Designing a nanobody against a DNA ligase D phosphoesterase domain

An aspartate on a β-strand, keeping company with histidines and hydrophobic side chains, is the most distinctive residue of this site. The target is a DNA ligase D 3'-phosphoesterase domain-containing protein from Planctomycetota, possibly just one domain of it, and the binder is a 115-residue nanobody. All structures and shifts in binding described here are computed, and none is measured.

The target sequence is: MNGNRFVVQEHTTPEGIHWDLMLERDGVLLTFRLEDEPAQSLGHTVRAVKIFDHPLRFLTYEGPVQKGTGNVRIADRGAYECRSQSEDLLALALDGIVLRGDFTLTRIEGDEWRFSAQNAHERG

The starting nanobody is: QVQLQESGGGLVQPGGSLRLSCAASGSSVSDYFMGWYRQPPGKQREWVATIDYDGLTDYADSVKGRFAISRDNAKNTVYLQMNDLKPEDTAVYYCNAFDYVTESWGQGTQVTVSS

In silico complex, binder last:
Amino acid sequence: MNGNRFVVQEHTTPEGIHWDLMLERDGVLLTFRLEDEPAQSLGHTVRAVKIFDHPLRFLTYEGPVQKGTGNVRIADRGAYECRSQSEDLLALALDGIVLRGDFTLTRIEGDEWRFSAQNAHERG
Amino acid sequence: QVQLQESGGGLVQPGGSLRLSCAASGSSVSDYFMGWYRQPPGKQREWVATIDYDGLTDYADSVKGRFAISRDNAKNTVYLQMNDLKPEDTAVYYCNAFDYVTESWGQGTQVTVSS
């Protein structure tokens, strides 16, 4: 077992709140910005955008970002296992507080991805 | 947009030391998670060290105890002190500034550890 960690950071800005799913890999966090709160992925597909890697410190950091105009807080955390991967697919077993079970990240186009639990209904 | 320029690289014998500098302009280094990364010959860029907004540091296992990242806000500069250098530390070293929504990279400085 790889023993890798994941976190979901809740990022609050004056414009609203979004959530970043971060997967520890090779000393950084592979990061997907979720367009809906993470619990929605248990019942249907959540749109996600792959963004640049985040520093490993975000596995535990909570507080101000963006010179204080934003704030992050950990909304979920746990271990994960990557069961399979390709350029367009990550099959993940997540062992978080909210996200628990088998999930997929599937690339649709460019940096546009979809995130859902296995057997989740697609949200359209 | 912050601009970053690395310096201090060079040729050094195994067991030697180098100090890398990353001078920033356009914004203060204190506004960023600052980091050092490196790209060994024929390999992908890899993380070396990070210093966060509060000065908390972290390191890749391969460099713990040998490398130290630090920040001088008055000089707007981040440093990487590299001690007990080994041939596998040979790489181009890059400075990175990260503010959660953007990141910036320097152009890199070559470190070569060779007898």

Residues are numbered sequentially along each chain, not by an antibody scheme. Each variant is built on, and compared with, the working design, meaning the best so far.

In the starting binder, F33 in CDR1 lies against the target's P55, R57, F58 and Y61, and Y53 in CDR2 against the target's Y61 and V65. Is the F33L, Y53L variant predicted to retain, exceed or fall short of the starting binding? It falls short. L33 keeps all its partners but Y61, while L53 finds no steady contact. Leucine probably lacks the reach of the ring at 53, though both changes may contribute. The starting design stays.

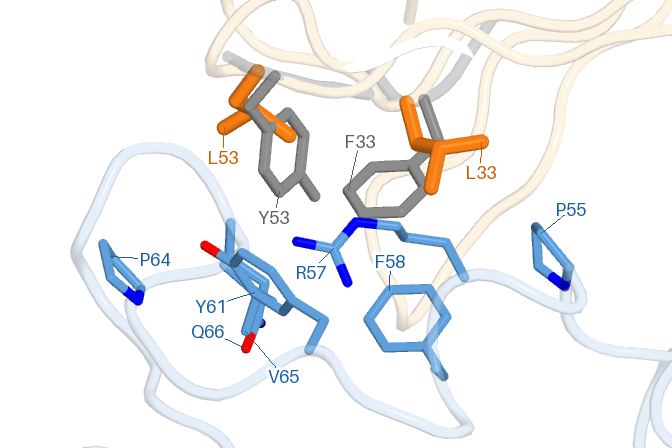
F33L and Y53L near the target's P55, R57, F58, Y61 and V65, with old side chains gray, new ones orange and target residues blue. In every panel, a dashed line is a polar contact in that particular model; the text goes by what most predictions agree on, which may be fewer bonds.

F33M alters the same CDR1 position, and V101E replaces a CDR3 valine touching the target's Q66. Would this variant be expected to bind less well? No, it is predicted to bind better, and it becomes the working design. M33 keeps the target's P55, R57 and F58 but not Y61. E101 still touches Q66 and adds a salt bridge to the target's R33 and a hydrogen bond to its H11. The backbone of binder Y100 also bonds to target H54. The new charge pair is a plausible cause, but neither change is tested alone.

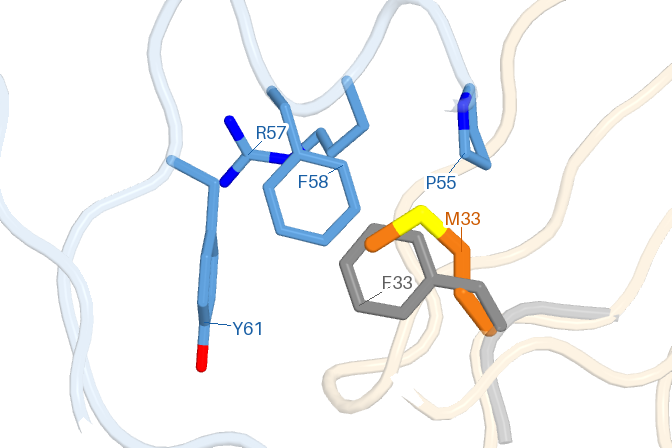
F33M beside the target's P55, R57, F58 and Y61.

The binder's Y32, in CDR1, has no steady target contact, while E101 engages the target's H11, R33 and Q66. What do Y32L and E101W do to the modelled interaction? They loosen it. L32 makes no steady contact either. W101 rests on the target's H11, H18 and Q66, but the salt bridge and hydrogen bond vanish, as does binder Y100's backbone bond. Added bulk may be a poor trade for charge, although Y32L could share the cost.

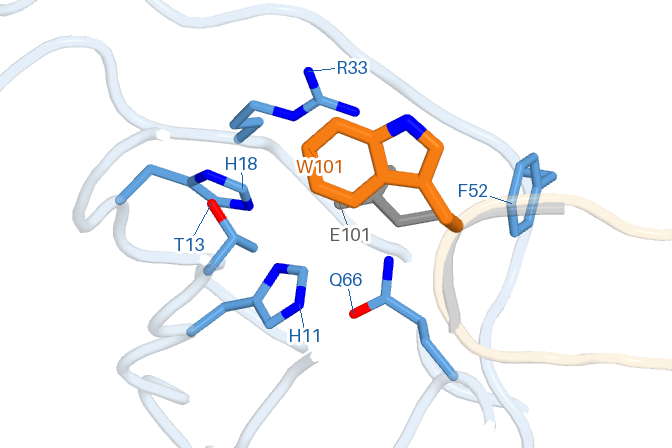
E101W among the target's H11, H18, R33 and Q66.

The binder's D31, in CDR1, touches the target's K67, and Y53 covers the target's Y61 and V65. Were the binder to carry D31Y and Y53S, how would it be expected to fare? Likely worse than the working design. Binder Y31 and Y32 both touch K67, but S53 loses hold, and binder D52 stops packing against target R57. Serine seems too small for this hydrophobic patch, and removing an acid beside a lysine may also hurt.

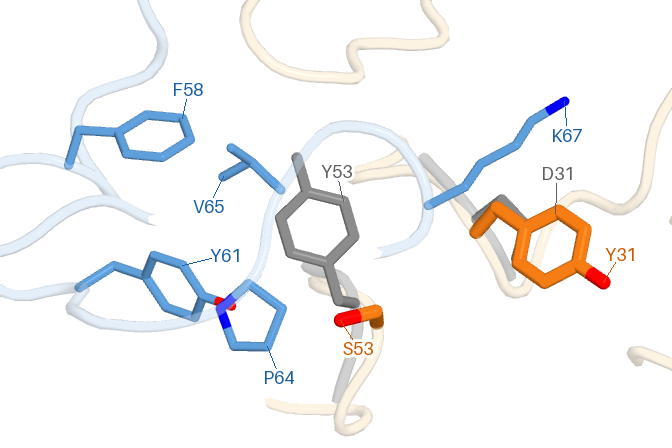
Y53S and D31Y near the target's Y61, V65 and K67.

The binder's Y100, in CDR3, sits in a pocket formed by the target's H11, M22, H54, F58, V65 and V72, and hydrogen-bonds to the site's aspartate, D20. Does Y100W, with D31P beside target K67, retain, exceed or fall short of the working design's predicted binding? It falls far short. No reliable bound arrangement emerges, so there are no contacts to interpret. Tryptophan might overfill the pocket, or proline might distort CDR1.

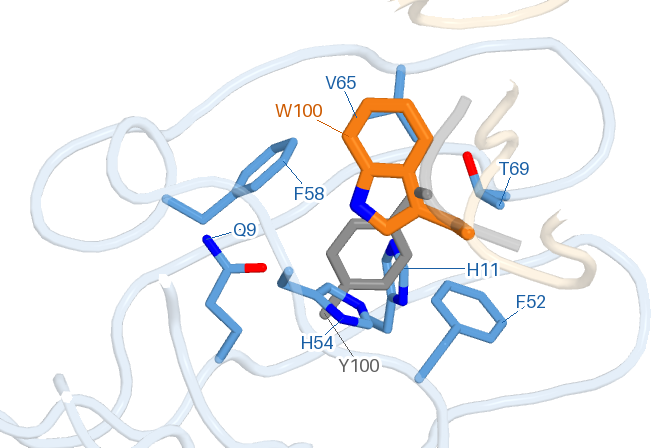
Y100W with the target's Q9, H11, F52, H54, F58 and V65.

The binder's L56, in CDR2, leans on the target's R57. Its D99, in CDR3, touches the target's Q66 and shares a backbone hydrogen bond with it. Would the L56E, D99Q variant be predicted to bind less well? Yes, less well. E56 makes no steady contact, despite a charge that could suit arginine. Q99 still touches Q66, but the backbone bonds from binder positions 99 and 100 are both lost, suggesting that CDR3 sits less snugly.

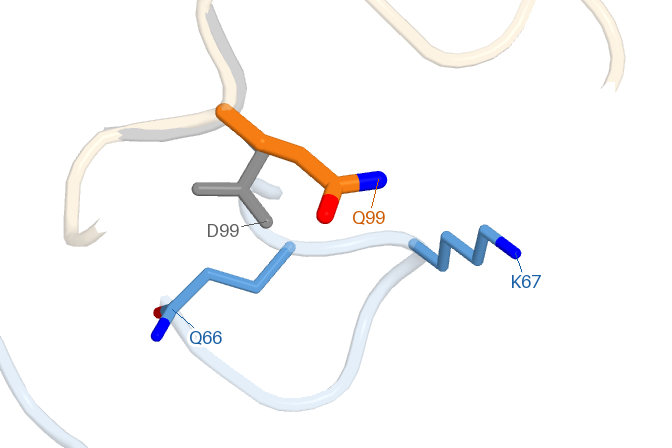
D99Q beside the target's Q66 and K67.

The binder's F98, in CDR3, nestles against the target's F52, H54, P55 and F58, next to D99 and its bond to target Q66. What do F98P and D99L do to the predicted interaction? They loosen it greatly, and the binder shifts. P98 keeps only F52 and F58, while L99 leaves Q66 for the target's F58, Y61 and V65. The binder's framework W47 trades target G27 and L56 for P55. Proline's backbone constraint and the lost bond may together reshape the loop.

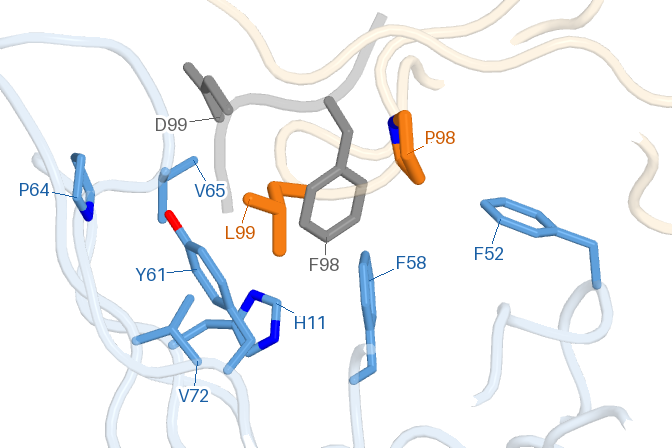
D99L and F98P near the target's F52, F58, Y61 and V65, with the old binder laid onto the new pose.

Y100L, on its own, replaces the binder tyrosine that fills the pocket and bonds to the target's D20. How would this variant be expected to fare? Likely worse than the working design. L100 reaches only the target's H11, F58 and V65, and neither of the tyrosine's hydrogen bonds survives. Binder E101 also loses its bond to H11 and its contact with Q66. The pocket appears to favor a longer side chain with a polar tip.

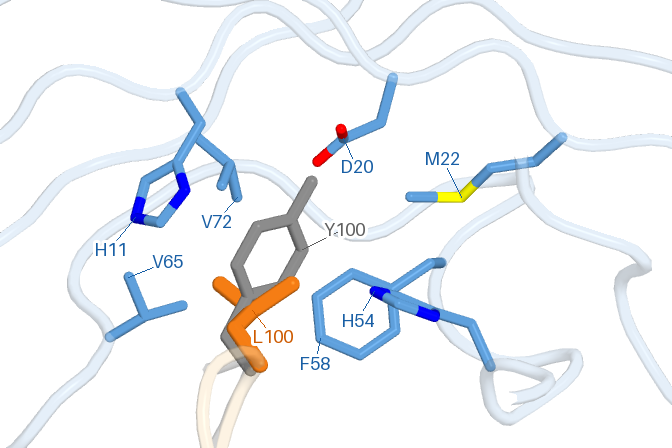
Y100L among the target's H11, D20, M22, H54, F58, V65 and V72.

F98H replaces the binder ring on the target's F52, H54, P55 and F58, and Y100S replaces the pocket tyrosine. Is this variant predicted to retain, exceed or fall short of the working design's binding? It falls short. H98 keeps all but F58. S100 touches only the target's V65 and makes a backbone hydrogen bond with the target's R33, while binder M33 picks up target Y61. These additions probably cannot make up for a largely empty pocket.

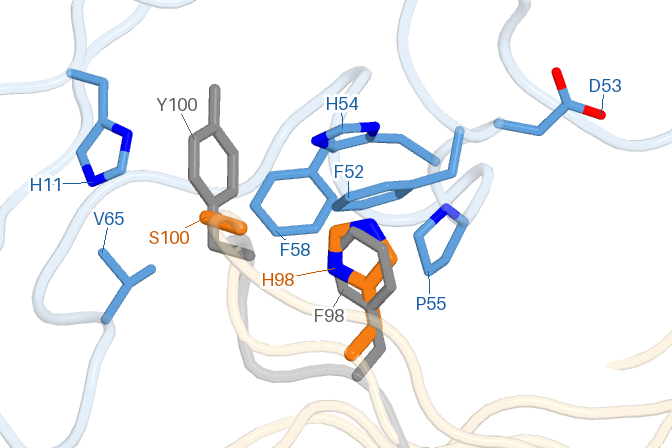
Y100S and F98H near the target's H11, F52, H54, P55, F58 and V65.

The binder's D52, in CDR2, forms a salt bridge with the target's R57, whereas Y32 has no steady partner. Would the Y32I, D52T variant be expected to bind less well? Yes, far less well, and in a shifted pose. I32 stays out of contact and T52 moves to the target's Y61, which binder Y53 lets go. Binder T50 now touches R57 and binder D58 takes over the salt bridge. Losing the original charge pair may unseat CDR2, though Y32I could contribute.

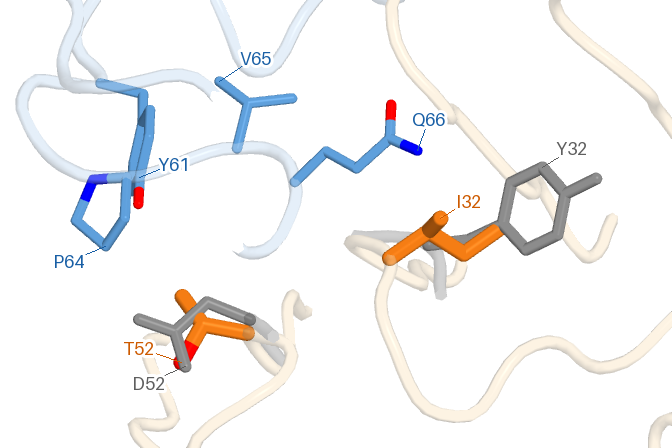
D52T and Y32I near the target's Y61, P64, V65 and Q66, with the old binder laid onto the new pose.

The binder's M33 lies on the target's P55, R57 and F58, and F98 on the target's F52, H54, P55 and F58. What do M33E and F98S do to the modelled interaction? They loosen it sharply. E33 gains a salt bridge to R57 but gives up its packing, S98 has no steady partner, and binder Y53 loses target Y61. One charge pair seems a poor substitute for covering this largely hydrophobic surface.

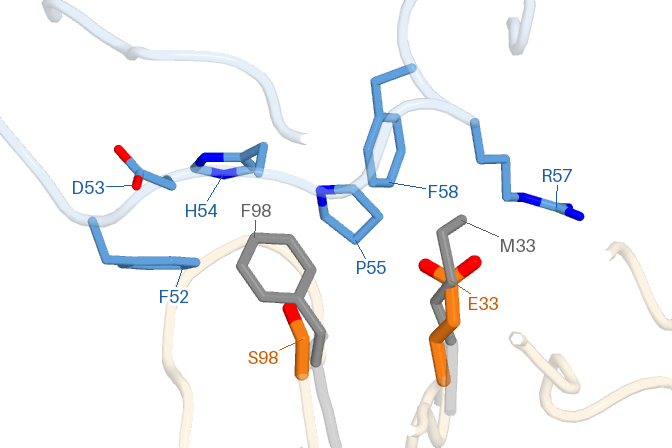
M33E and F98S by the target's F52, H54, P55, R57 and F58.

The binder's D31 touches the target's K67, and E103, in CDR3, touches the target's F52. With D31L and E103F, how would the binder be expected to fare? Likely far worse than the working design. Both new side chains keep the same partners, and binder Y32 even adds a hydrogen bond to K67. The contacts do not explain the drop, though removing two negative charges might matter at a site with several basic residues.

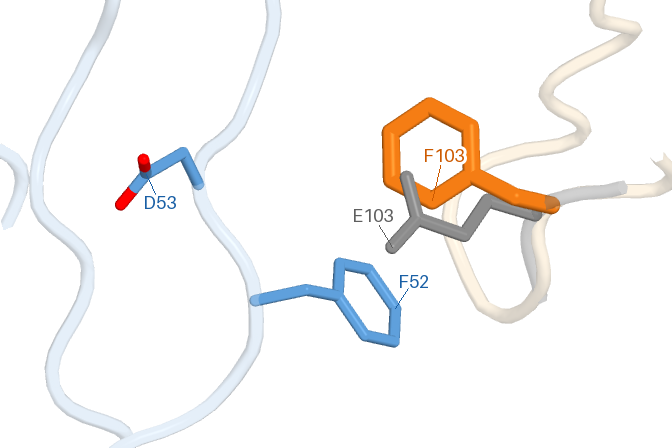
E103F beside the target's F52 and D53.

The binder's S27, in CDR1, only grazes the target's K67, while Y53 rests on the target's Y61 and V65. Does the S27R, Y53R variant retain, exceed or fall short of the working design's predicted binding? It falls far short. Both arginines end up by K67, and binder D52 loses its packing on target R57. Repulsion between like charges probably compounds the loss of the aromatic contact.

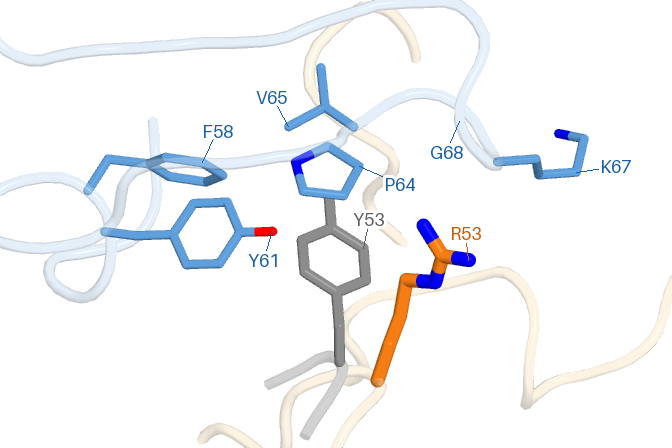
Y53R near the target's Y61, V65, K67 and G68.

Y53N replaces that same binder ring over the target's Y61 and V65, and L56V shortens the binder side chain on the target's R57. Would this variant be predicted to bind less well? Yes, less well. N53 holds nothing steadily and V56 merely brushes R57. Both side chains seem too short to maintain CDR2's packing.

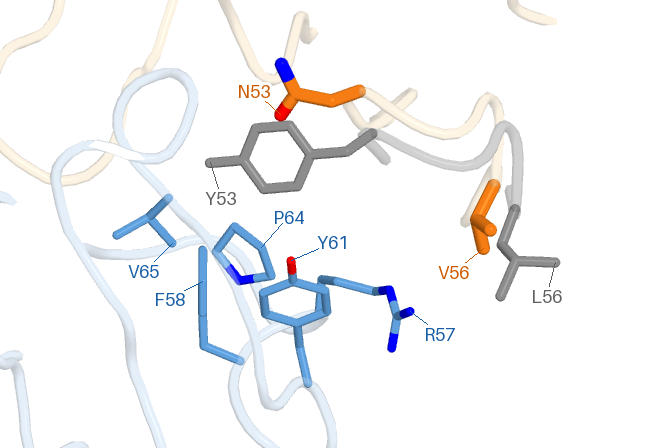
Y53N and L56V near the target's R57, F58, Y61 and V65.

Y32I now comes alone, at a binder position with no steady target contact. What does it do to the computed interaction? It loosens it. I32 has no steady contact either, so the interface offers no explanation. The tyrosine may support the shape of CDR1, and its loss may have weighed on the earlier variants that changed it.

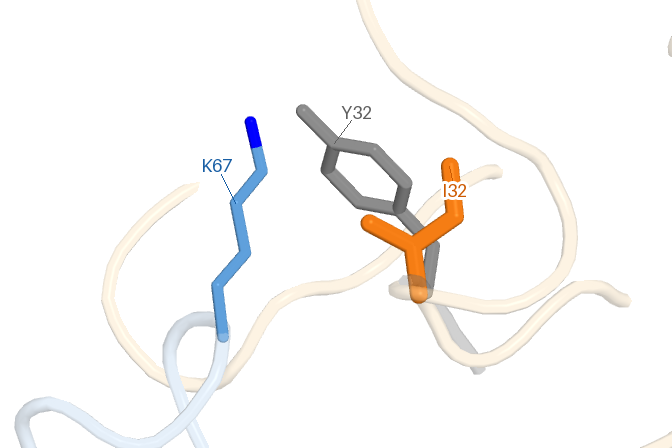
Y32I with the target's K67.

F98M, also alone, replaces the binder ring on the target's F52, H54, P55 and F58. How would this variant be expected to fare? Likely better, and it becomes the working design. M98 keeps the first three partners but not F58, and binder E101 lets go of target H11. The contacts therefore do not account for the gain. A flexible hydrophobic chain may simply fit here with less strain.

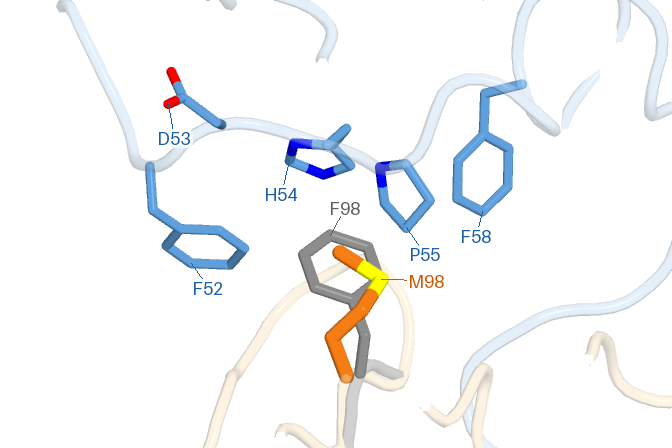
F98M against the target's F52, H54, P55 and F58.

Y53F removes the hydroxyl from the binder ring on the target's Y61 and V65, and D58M replaces a CDR2 aspartate with no steady contact. Is this variant predicted to retain, exceed or fall short of the working design's binding? It exceeds it, and both changes carry forward. F53 keeps both partners, and binder M58 settles on the target's L56 and R57. The ring seems sufficient at 53, and the added packing may supply the gain, though the two changes are not separated.

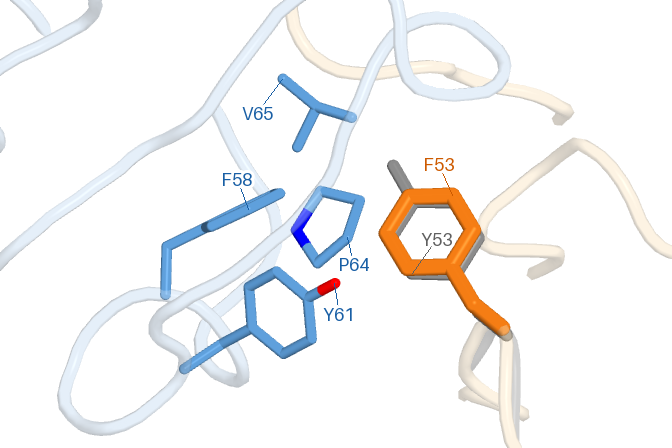
Y53F beside the target's F58, Y61, P64 and V65.

S27L replaces the binder serine that grazes the target's K67. Would this variant be expected to bind less well? No, about as well, so the working design stays. L27 makes no steady contact, which fits a peripheral position where a neutral side chain matters little.

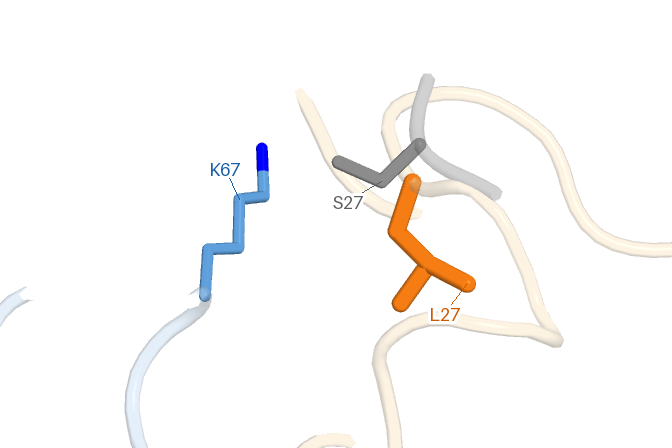
S27L with the target's K67.

The best design overall carries F33M, Y53F, D58M, F98M and V101E. It is predicted to bind far better than the start, with a confidently modelled interface in which binder M98 also reaches target F58.

Its sequence is: QVQLQESGGGLVQPGGSLRLSCAASGSSVSDYMMGWYRQPPGKQREWVATIDFDGLTMYADSVKGRFAISRDNAKNTVYLQMNDLKPEDTAVYYCNAMDYETESWGQGTQVTVSS

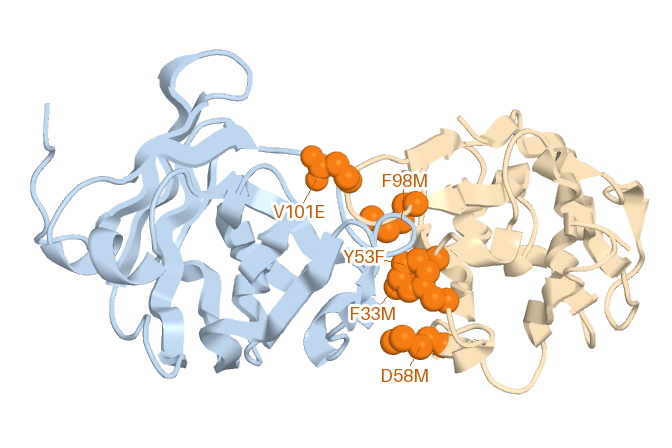
The final complex, with the target pale blue, the binder pale orange and the side chains that differ from the start as orange spheres.

For this target, the predictions favor tyrosine at binder position 100, filling the pocket and bonding to the target's D20, with D99 holding the backbone of target Q66. They favor hydrophobic cover around it: methionines at binder 33 and 98 over the target's P55 and F58, an aromatic ring at 53 on the target's Y61 and V65, and binder W47, L56 and M58 around the target's L56 and R57. Acids at binder 52 and 101 suit the target's R57 and R33, respectively.

The predictions also favor keeping the binder's D31, Y32 and E103, for less clear reasons. They argue against small or polar replacements at the hydrophobic positions, prolines at binder 31 or 98, and positive charge near the target's K67. Most of these preferences rest on paired changes, and the cleanest computed evidence is for Y32, M98 and Y100.